This walk-through follows a minibinder, a small designed protein of 92 residues, as mutations were tried on it one mutant at a time. Its target was a MaoC-like domain-containing protein from Sphingomonadales, and the sequence used may be only one domain of it. No one measured binding here: the structures and the effects described both came from a computational structure prediction model.

Target sequence: MGEDPSWKLNDVSASEMVFWADLLDDPNPIHSDPEAARRLGFGNRTVNPGPVNLAYVLNLVAQEFGGTTPSRITARFLGNVMAGDDVTATLVEHTDSGGSAVLSRNGDEVVLQADFTMPEDPAS

Starting binder sequence: EKSLREKIKKFKKEAKKEVKKQKKKQKKKKKKKTLRIPASLFKPVINDDDDDGALIALLLVGAVFDDNKPQTVTIDAPKSESENNFLIIVED

The two are predicted to dock like this:
């Protein structure tokens, strides 16, 4: 309990990025073609769709709040996750009514920051 | 799985249509766009097995997200059963 709660996924899968992009009907080639990603400066590794990065944070929130989804979440998309990255979602603030989380890649590079409100803790 | 993919494609098509419609109404007056996405759009996609908030958020952000620019996206869930819209706020 002395450490901030976290949710981790190591070695983010290039094949799962293709699965997610197809599920989202997102034809952007950076999710499936490493050369397309290289031209944009991400190295020769595909880029995770942004919505999937938020879903990692929501997995953390569900883990820590009994499977509950925030009534409100504000996500700031600050950077990208690439195939092979290790990601950690961390709950950096836990209040009576919600909290704050970050998604970090390969240590401490924050790629997403979220503030959220939970429906069951506040007497709203 | 194959049926779920077809349902998600239909959802995304309808959500993109609704987003385009609402952006047209707000297009040149605001840097911050507010969109209302009916919760009923998720009923064909989300099975009755649970509240899959991560999937809902994935689909909502997927309908509005632009890979080519940084964004801030706020999702505000419906307040009651009679208020059947997700409120989505997108900022550059």
């Amino acid at each position: 309990m002395g450490e901030d709660p976290s949710w981790k996924l190591n070695d983010v899968s290039a094949s799962e990025m293709v699965f997610w992009a197809d599920l989202l009907d997102d034809p952007n080639p950076i999710h499936s073609d490493p050369e397309a990603a290289r031209r944009l400066g991400f190295g020769n590794r595909t880029v995770n769709p942004g919505p999937v990065n938020l879903a990692y944070v929501l997995n953390l929130v569900a883990q820590e709040f009994g499977g509950t989804t925030p009534s409100r979440i504000t996500a700031r998309f600050l950077g990208n996750v690439m195939a092979g990255d290790d990601v950690t979602a961390t709950l950096v603030e836990h209040t009576d009514s919600g909290g704050s989380a970050v998604l970090s890649r390969n240590g401490d590079e924050v790629v997403l920051q979220a503030d959220f409100t939970m429906p069951e803790d506040p007497a709203s | 799985e194959k049926s779920l993919r077809e349902k998600i494609k239909k959802f995304k098509k309808e959500a993109k249509k609704e987003v385009k419609k609402q952006k047209k109404k707000q297009k040149k007056k605001k840097k911050k766009k507010t969109l209302r996405i009916p919760a009923s759009l998720f009923k064909p996609v989300i099975n009755d097995d649970d509240d899959d908030g991560a999937l809902i958020a994935l689909l909502l952000v997927g309908a509005v997200f632009d890979d080519n620019k940084p964004q801030t996206v706020t999702i505000d869930a419906p307040k009651s059963e009679s208020e059947n819209n997700f409120l989505i706020i997108v900022e550059d």

The starting design was modelled against the target with three parts of its chain. Its long, lysine-rich helix 1 lay near a target helix and the loop after it: binder Arg5 met target Phe19 and paired with the opposite charge of target Asp22, binder Ile8 touched target Leu23, and the side chain of binder Lys12 hydrogen-bonded to the backbone of target Leu24. Helix 3 supplied greasy contacts, with binder Leu58 against target Trp20, Leu24, Pro51 and Val52, and binder Val61 against target Pro51 and Phe77. Just beyond it, binder Phe65 touched target Gly50, Pro51 and Phe77, while binder Asp67 hydrogen-bonded to target Asn28 and His31 despite the nearby negative charge of target Asp26. Finally, binder strand 2 and the residue after it, Gln71 to Ala77, ran beside target strand residues Ser71 to Phe77, joined largely backbone to backbone.

Each mutant below was compared with the parent, meaning the best design up to that point. A mutant predicted to improve on the parent replaced it; otherwise the parent was kept.

The first mutant carried A77I, in the loop just after binder strand 2. The mutation was predicted to be neutral, and the parent was kept. Ala77 had touched target Ser71 and bonded to it backbone to backbone. Ile77 kept that backbone bond, which does not depend on the side chain, but its larger side chain rested on target Thr69 instead. Binder Leu58 also traded target Trp20 and Leu24 for target Leu54 and Leu58.

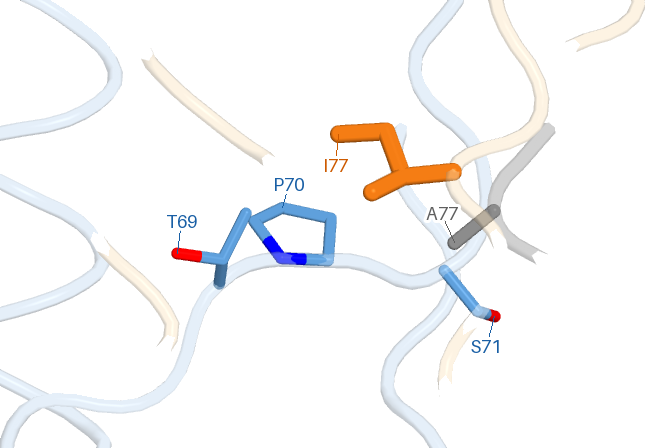
Close-up of A77I, with the old side chain in gray, the new one in orange and target residues Thr69, Pro70 and Ser71 in blue. Only one of the repeated predictions is pictured each time, with dashes for its possible hydrogen bonds; the text counts only contacts that most of the models share.

Next came L58Q+Q71K, one mutation in helix 3 and one in strand 2. Predicted affinity decreased, so the parent stayed. Leu58 had sat among target Trp20, Leu24, Pro51 and Val52, and Gln71 had bonded to target Phe77 through its backbone. The model no longer placed the mutant with confidence, leaving no new contacts to read. A polar glutamine probably suits that greasy patch poorly, but the two mutations were not separated.

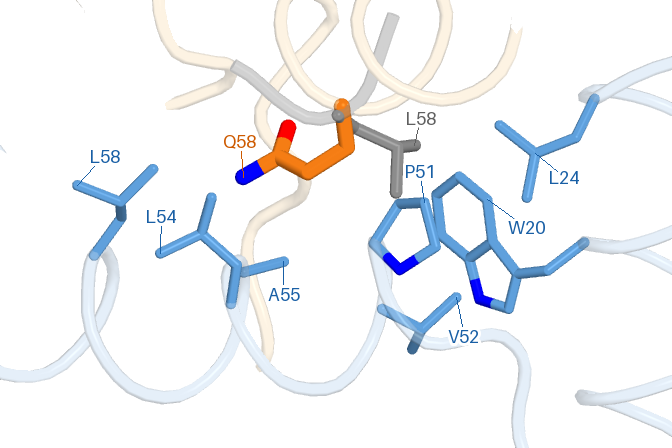
Close-up of L58Q, with target residues Trp20, Leu24, Pro51, Val52, Leu54, Ala55 and Leu58.

The following mutant carried K16Y, on helix 1. The calculation called it neutral, and the parent was unchanged. Lys16 had only grazed target Asp25, and Tyr16 did the same, so little was at stake at this position. Elsewhere, binder Leu4 reached target Trp20 and binder Arg5 reached target Leu23, while binder Thr74 let go of target Arg72.

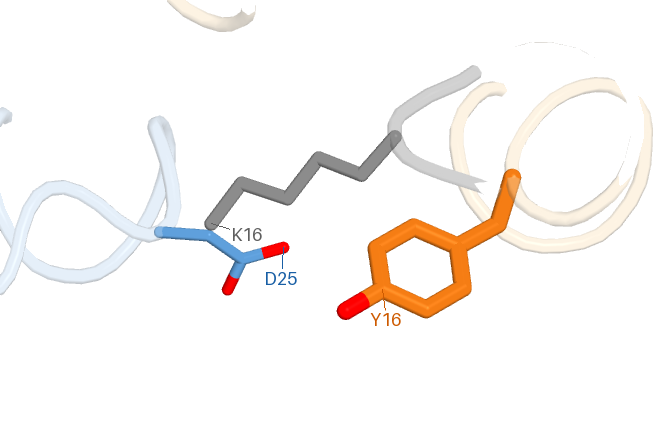
Close-up of K16Y, with the old binder laid onto the new pose and target residue Asp25 drawn.

V61F+F65I then changed two greasy residues, one in helix 3 and one in the loop after it. The pair was disfavored by the calculation, and the parent stayed. Val61 had touched target Pro51 and Phe77; Phe65 had covered the same two residues plus target Gly50. The mutant's pose was too uncertain to show what replaced those contacts. Both new side chains were still nonpolar, so polarity cannot be the reason; a change of size and shape may be, though either mutation could be responsible.

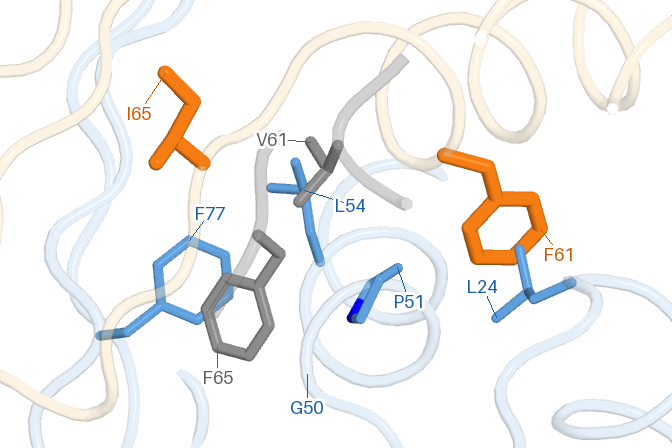
Close-up of V61F and F65I, with the variant laid onto the earlier design's pose and target residues Leu24, Gly50, Pro51, Leu54 and Phe77.

In the next mutant, D76W fell at the end of binder strand 2. It was predicted to be harmless, no better and no worse than the parent, which was kept. Asp76 had formed a salt bridge with target Arg72. Trp76 could not, having no charge, but it still lay against that arginine, and this contact may have made up for the lost bridge.

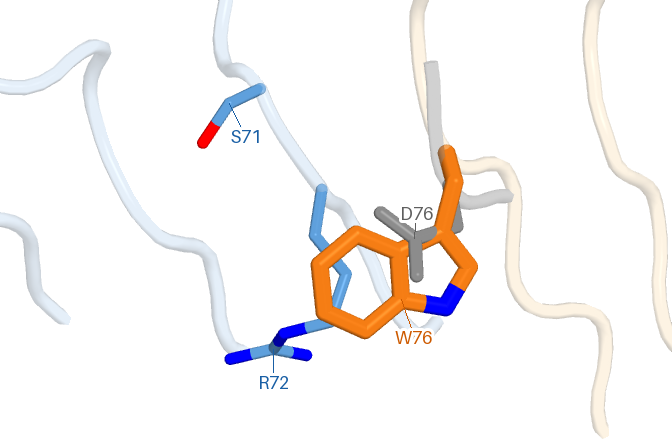
Close-up of D76W, with target residues Ser71 and Arg72.

A57G was tried next, in helix 3 beside Leu58. Predicted affinity was essentially unchanged, and the parent remained. Ala57 had come only marginally close to target Leu58, and Gly57 was marginal too, near target Leu54 and Leu58. Binder Val61 gained a contact with target Leu54. Removing one small side chain that did little at the interface plausibly cost little.

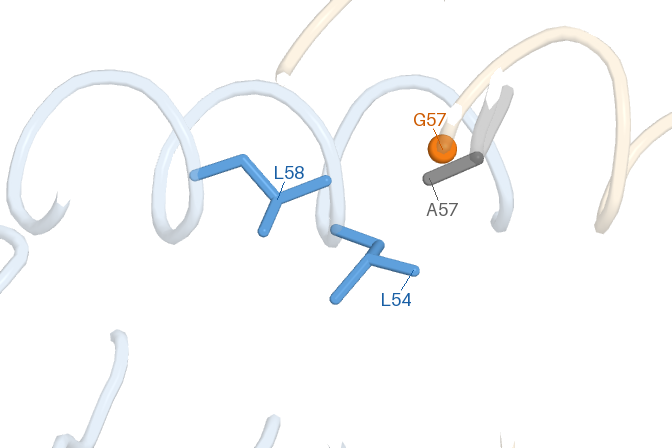
Close-up of A57G, with target residues Leu54 and Leu58.

The next mutant, L58D+Q71M, returned to two positions already seen, in helix 3 and strand 2. It was predicted to be strongly deleterious, and the parent was kept. Again the model gave no trustworthy placement, so the contacts of Leu58 with target Trp20, Leu24, Pro51 and Val52 had no readable successor. A negative charge among nonpolar residues is a likely cause, but Q71M came along with it and its share is unknown.

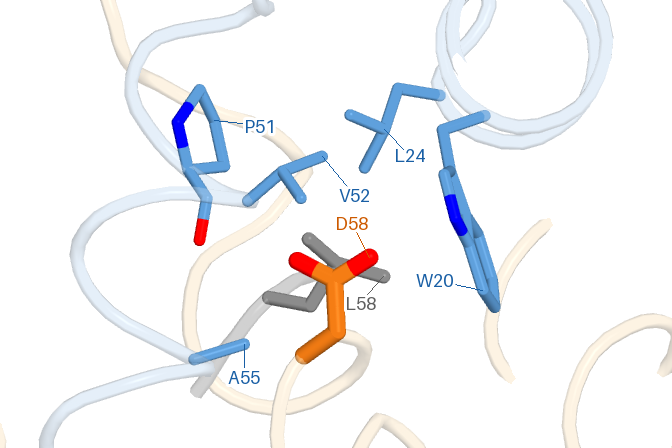
Close-up of L58D, with target residues Trp20, Leu24, Pro51, Val52 and Ala55.

D76Q+A77M altered two neighbors at the end of strand 2. Together they were predicted to be neutral, leaving the parent in place. Gln76 replaced the salt bridge to target Arg72 with a hydrogen bond and stayed against that residue. Met77 kept both the backbone bond to target Ser71 and the contact with it. Since the main contacts survived in some form, a small effect is unsurprising.

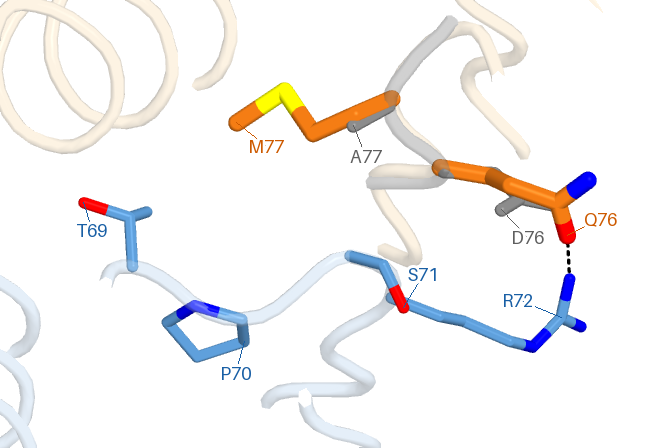
Close-up of D76Q and A77M, with target residues Thr69, Pro70, Ser71 and Arg72.

E1H changed the first residue of the binder, in the loop before helix 1. The mutation was neutral by prediction, and the parent did not change. Glu1 had made no lasting contact with the target; His1 settled against target Phe19, one aromatic ring near another, and binder Arg5 added target Leu23. These extra contacts brought no predicted gain, and the model offers no clear reason.

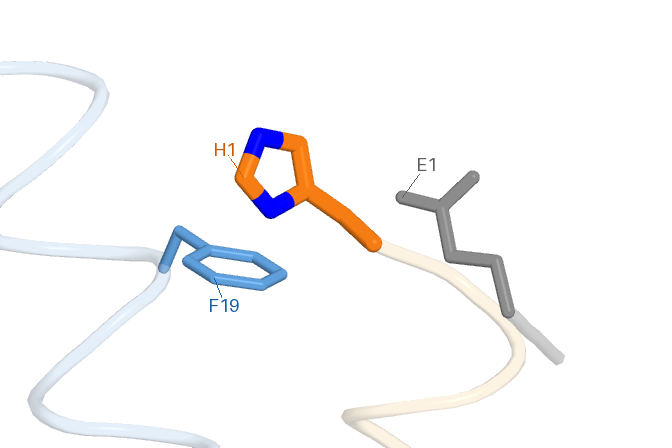
Close-up of E1H, with the old binder laid onto the new pose and target residue Phe19 drawn.

A54M+L58M placed two methionines in helix 3. The pair was predicted to be beneficial, and this mutant became the new parent, with both mutations carried forward. Ala54 had scarcely reached target Leu58 and Asn59, whereas Met54 lay against both and against target Ala55. Met58 kept all four contacts of Leu58 and added target Ala55. Longer, flexible nonpolar side chains probably covered more of this greasy surface, though the gain cannot be divided between the two. It came despite the loss of Arg5 from target Phe19 and Phe65 from target Pro51.

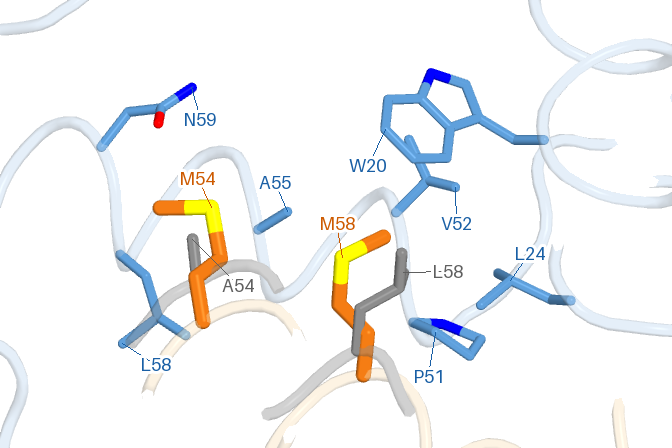
Close-up of A54M and L58M, with target residues Trp20, Leu24, Pro51, Val52, Ala55, Leu58 and Asn59.

On this new parent, V61Y+A77D changed helix 3 and the loop after strand 2. Predicted affinity fell sharply, and the parent was kept. Val61 had touched target Pro51 and Phe77, and Ala77 had touched and backbone-bonded target Ser71; the mutant's placement was too unsure to say what became of either. Tyr61 brought bulk and a hydroxyl group to a nonpolar spot, which may have hurt, but A77D could equally have contributed.

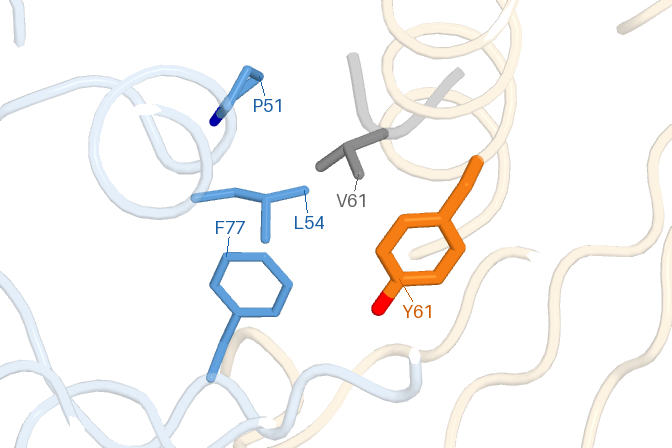
Close-up of V61Y, with the variant laid onto the earlier design's pose and target residues Pro51, Leu54 and Phe77.

A77F followed, alone, in that same loop. It was expected to reduce affinity, and the parent stayed. Phe77 kept the backbone bond to target Ser71 and moved its side chain onto target Thr69, much as Ile77 had done earlier without a predicted penalty. Its own contacts therefore do not explain the result. In helix 1, binder Ile8 lost target Leu24 and binder Lys9 lost target Asp25.

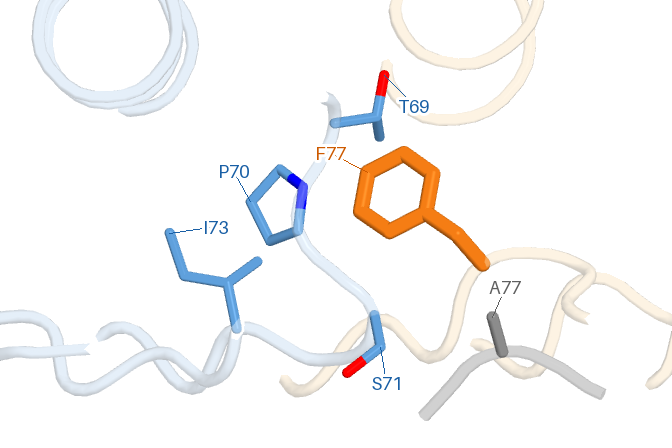
Close-up of A77F, with target residues Thr69, Pro70, Ser71 and Ile73.

M54F+P70L combined a mutation in helix 3 with one in the loop before strand 2. The pair was predicted to be harmful, so the parent was retained. Phe54 still touched target Leu58 and Asn59 but lost target Ala55, perhaps because a rigid ring adapts less easily than methionine. Leu70 gained target Leu78, where Pro70 had only skimmed target Phe77. Which mutation did the damage is unresolved.

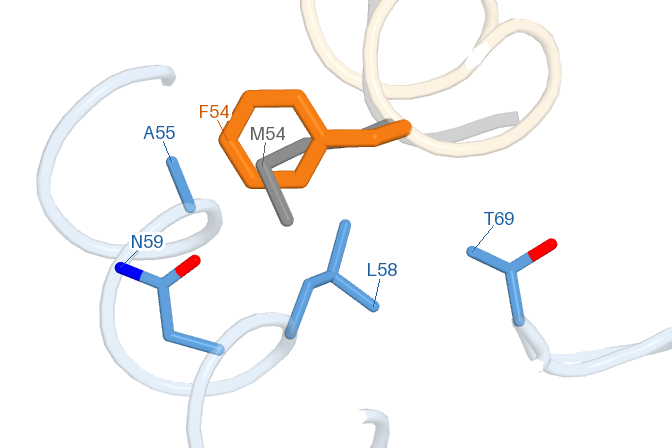
Close-up of M54F, with target residues Ala55, Leu58, Asn59 and Thr69.

L4S was made near the start of helix 1. The calculation disfavored it, and the parent was unchanged. Leu4 had rested on target Leu23; Ser4, small and polar, made no steady contact, and that lost greasy contact is a reasonable explanation. The surroundings shifted too: binder Arg5 swapped its salt bridge from target Asp22 to target Glu16, and binder Ile8 and Lys9 lost target Leu24 and Asp25.

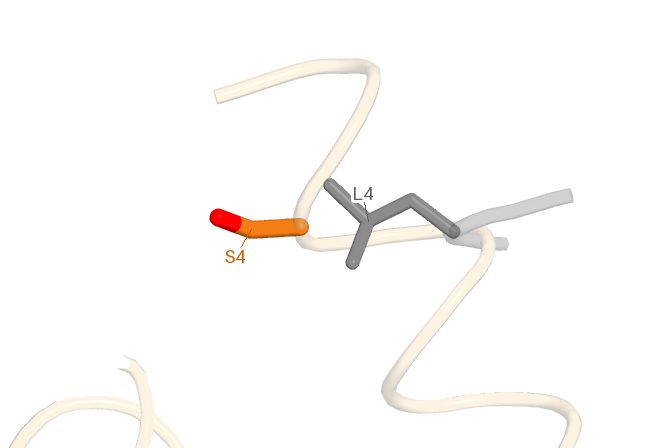
Close-up of L4S, with the old binder laid onto the new pose and no target residue close enough to be drawn.

The next mutation, R5Y, sat one residue further along helix 1. It was predicted to be severely deleterious, and the parent was kept. Arg5 had paired its positive charge with target Asp22. Tyr5 managed a hydrogen bond to that residue and touched target Leu23, while binder Lys9 took over a salt bridge to Asp22. Loss of the arginine's charge may matter, but with so much apparently replaced, the contacts do not account for so large a drop.

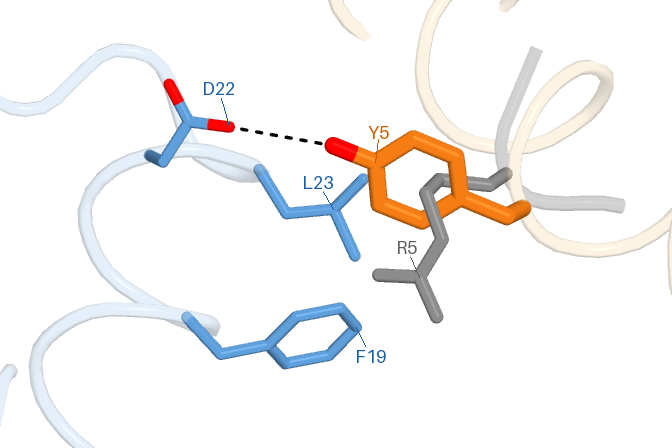
Close-up of R5Y, with the old binder laid onto the new pose and target residues Phe19, Asp22 and Leu23.

D76E revisited the end of strand 2. It was predicted to be neutral, and the parent remained. Glu76 preserved both the contact and the salt bridge with target Arg72. The two acids carry the same charge and differ only modestly in length, which fits the lack of change.

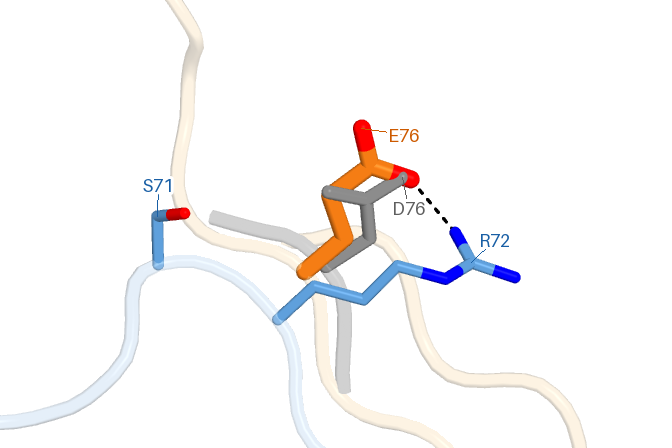
Close-up of D76E, with target residues Ser71 and Arg72.

K12M came next, in the middle of the helix 1 contact region. It was expected to enhance affinity, and the mutant became the new parent. The side chain of Lys12 had hydrogen-bonded to the backbone of target Leu24 and Asp25 and lain against Asp25. Met12 gave that up and rested on target Leu24, a plausible match of nonpolar with nonpolar. Nearby, binder Lys9 gained a salt bridge with target Asp22, and both Arg5 and Lys9 touched target Leu23.

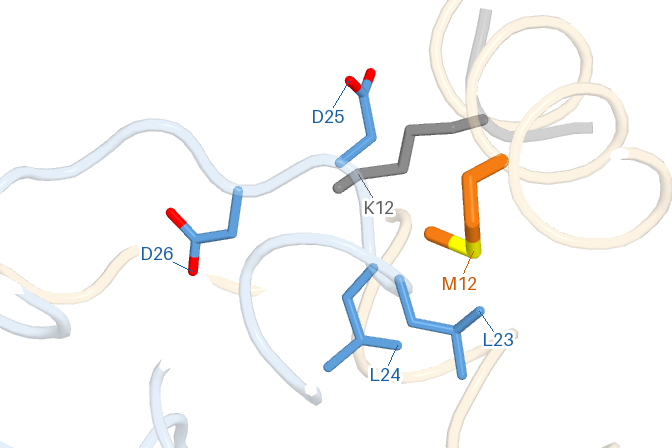
Close-up of K12M, with target residues Leu23, Leu24, Asp25 and Asp26.

R36Y+K79Q changed residues in strand 1 and in the loop after strand 2. Their combined effect was predicted to be neutral, and the parent stayed. Neither Arg36 nor Lys79 had touched the target steadily. Tyr36 did not either, and Gln79 only brushed target Ser71, so there was little for these mutations to gain or lose.

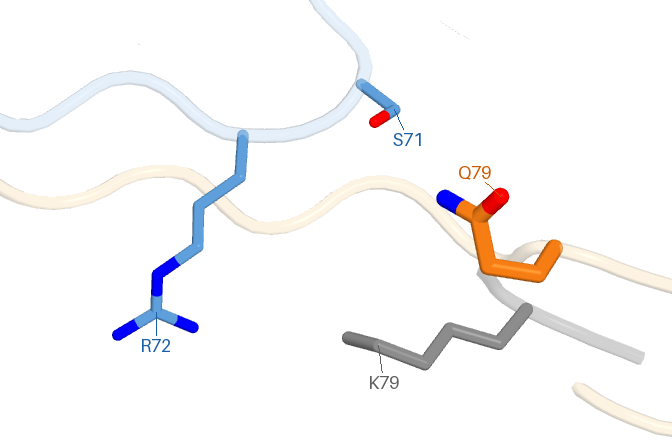
Close-up of K79Q, with target residues Ser71 and Arg72.

K69I+Q71D altered the loop before strand 2 and the strand's first residue. The pair was predicted to be harmless, and the parent was kept. Position 69 had no steady contact before or after, and Asp71 kept the backbone bond to target Phe77, which any side chain there could in principle allow. Binder Asp67 lost its hydrogen bonds to target Asn28 and His31, but also its closeness to the like charge of target Asp26; those changes may have offset each other.

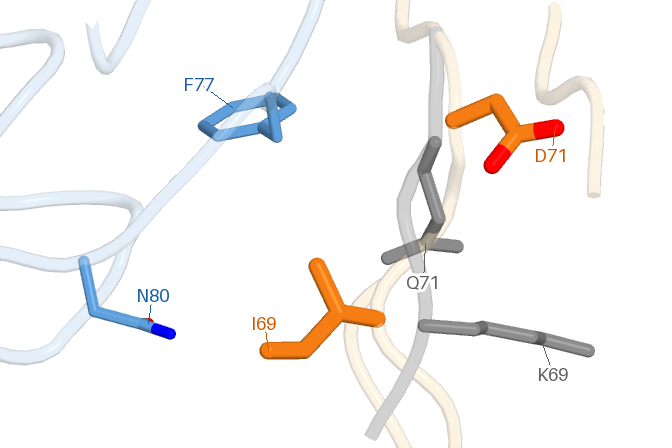
Close-up of K69I and Q71D, with target residues Phe77 and Asn80.

The best design overall was therefore the starting binder with A54M+L58M+K12M, and its predicted affinity was much higher than the start's.

Final binder sequence: EKSLREKIKKFMKEAKKEVKKQKKKQKKKKKKKTLRIPASLFKPVINDDDDDGMLIAMLLVGAVFDDNKPQTVTIDAPKSESENNFLIIVED

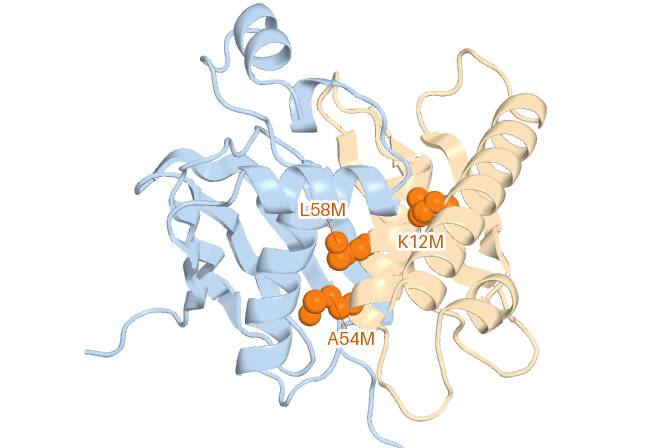
The whole final complex, with the target in pale blue, the binder in pale orange and the side chains that differ from the start as orange spheres.

What does this target want from a binder? The predictions favor a greasy helix 3 against target Trp20, Pro51, Val52, Ala55, Leu58 and Asn59. Position 58 seems to need a nonpolar side chain: leucine served and methionine was part of an improvement, while glutamine and aspartate appeared only in losing pairs. Methionine at 54 also belonged to the improved pair, and phenylalanine there to a worse one. Positions 61 and 65 are best left as valine and phenylalanine, although their replacements were never tested singly.

On helix 1, the predictions favor nonpolar side chains at 4 and 12, facing target Leu23 and Leu24, and positive charge around them for target Asp22 and Asp25. Arginine at 5 is worth keeping, even if the reason is not fully clear.

Along strand 2, the backbone pairing with the target strand appears to matter more than many side chains. Position 76 tolerated tryptophan and glutamate alone, and glutamine in a pair, so its salt bridge looks optional. Position 77 accepted isoleucine, and methionine in a pair, but not phenylalanine. Above all, the predictions advise against placing polar or charged groups in the helix 3 patch, and against assuming that an added contact means a better binder.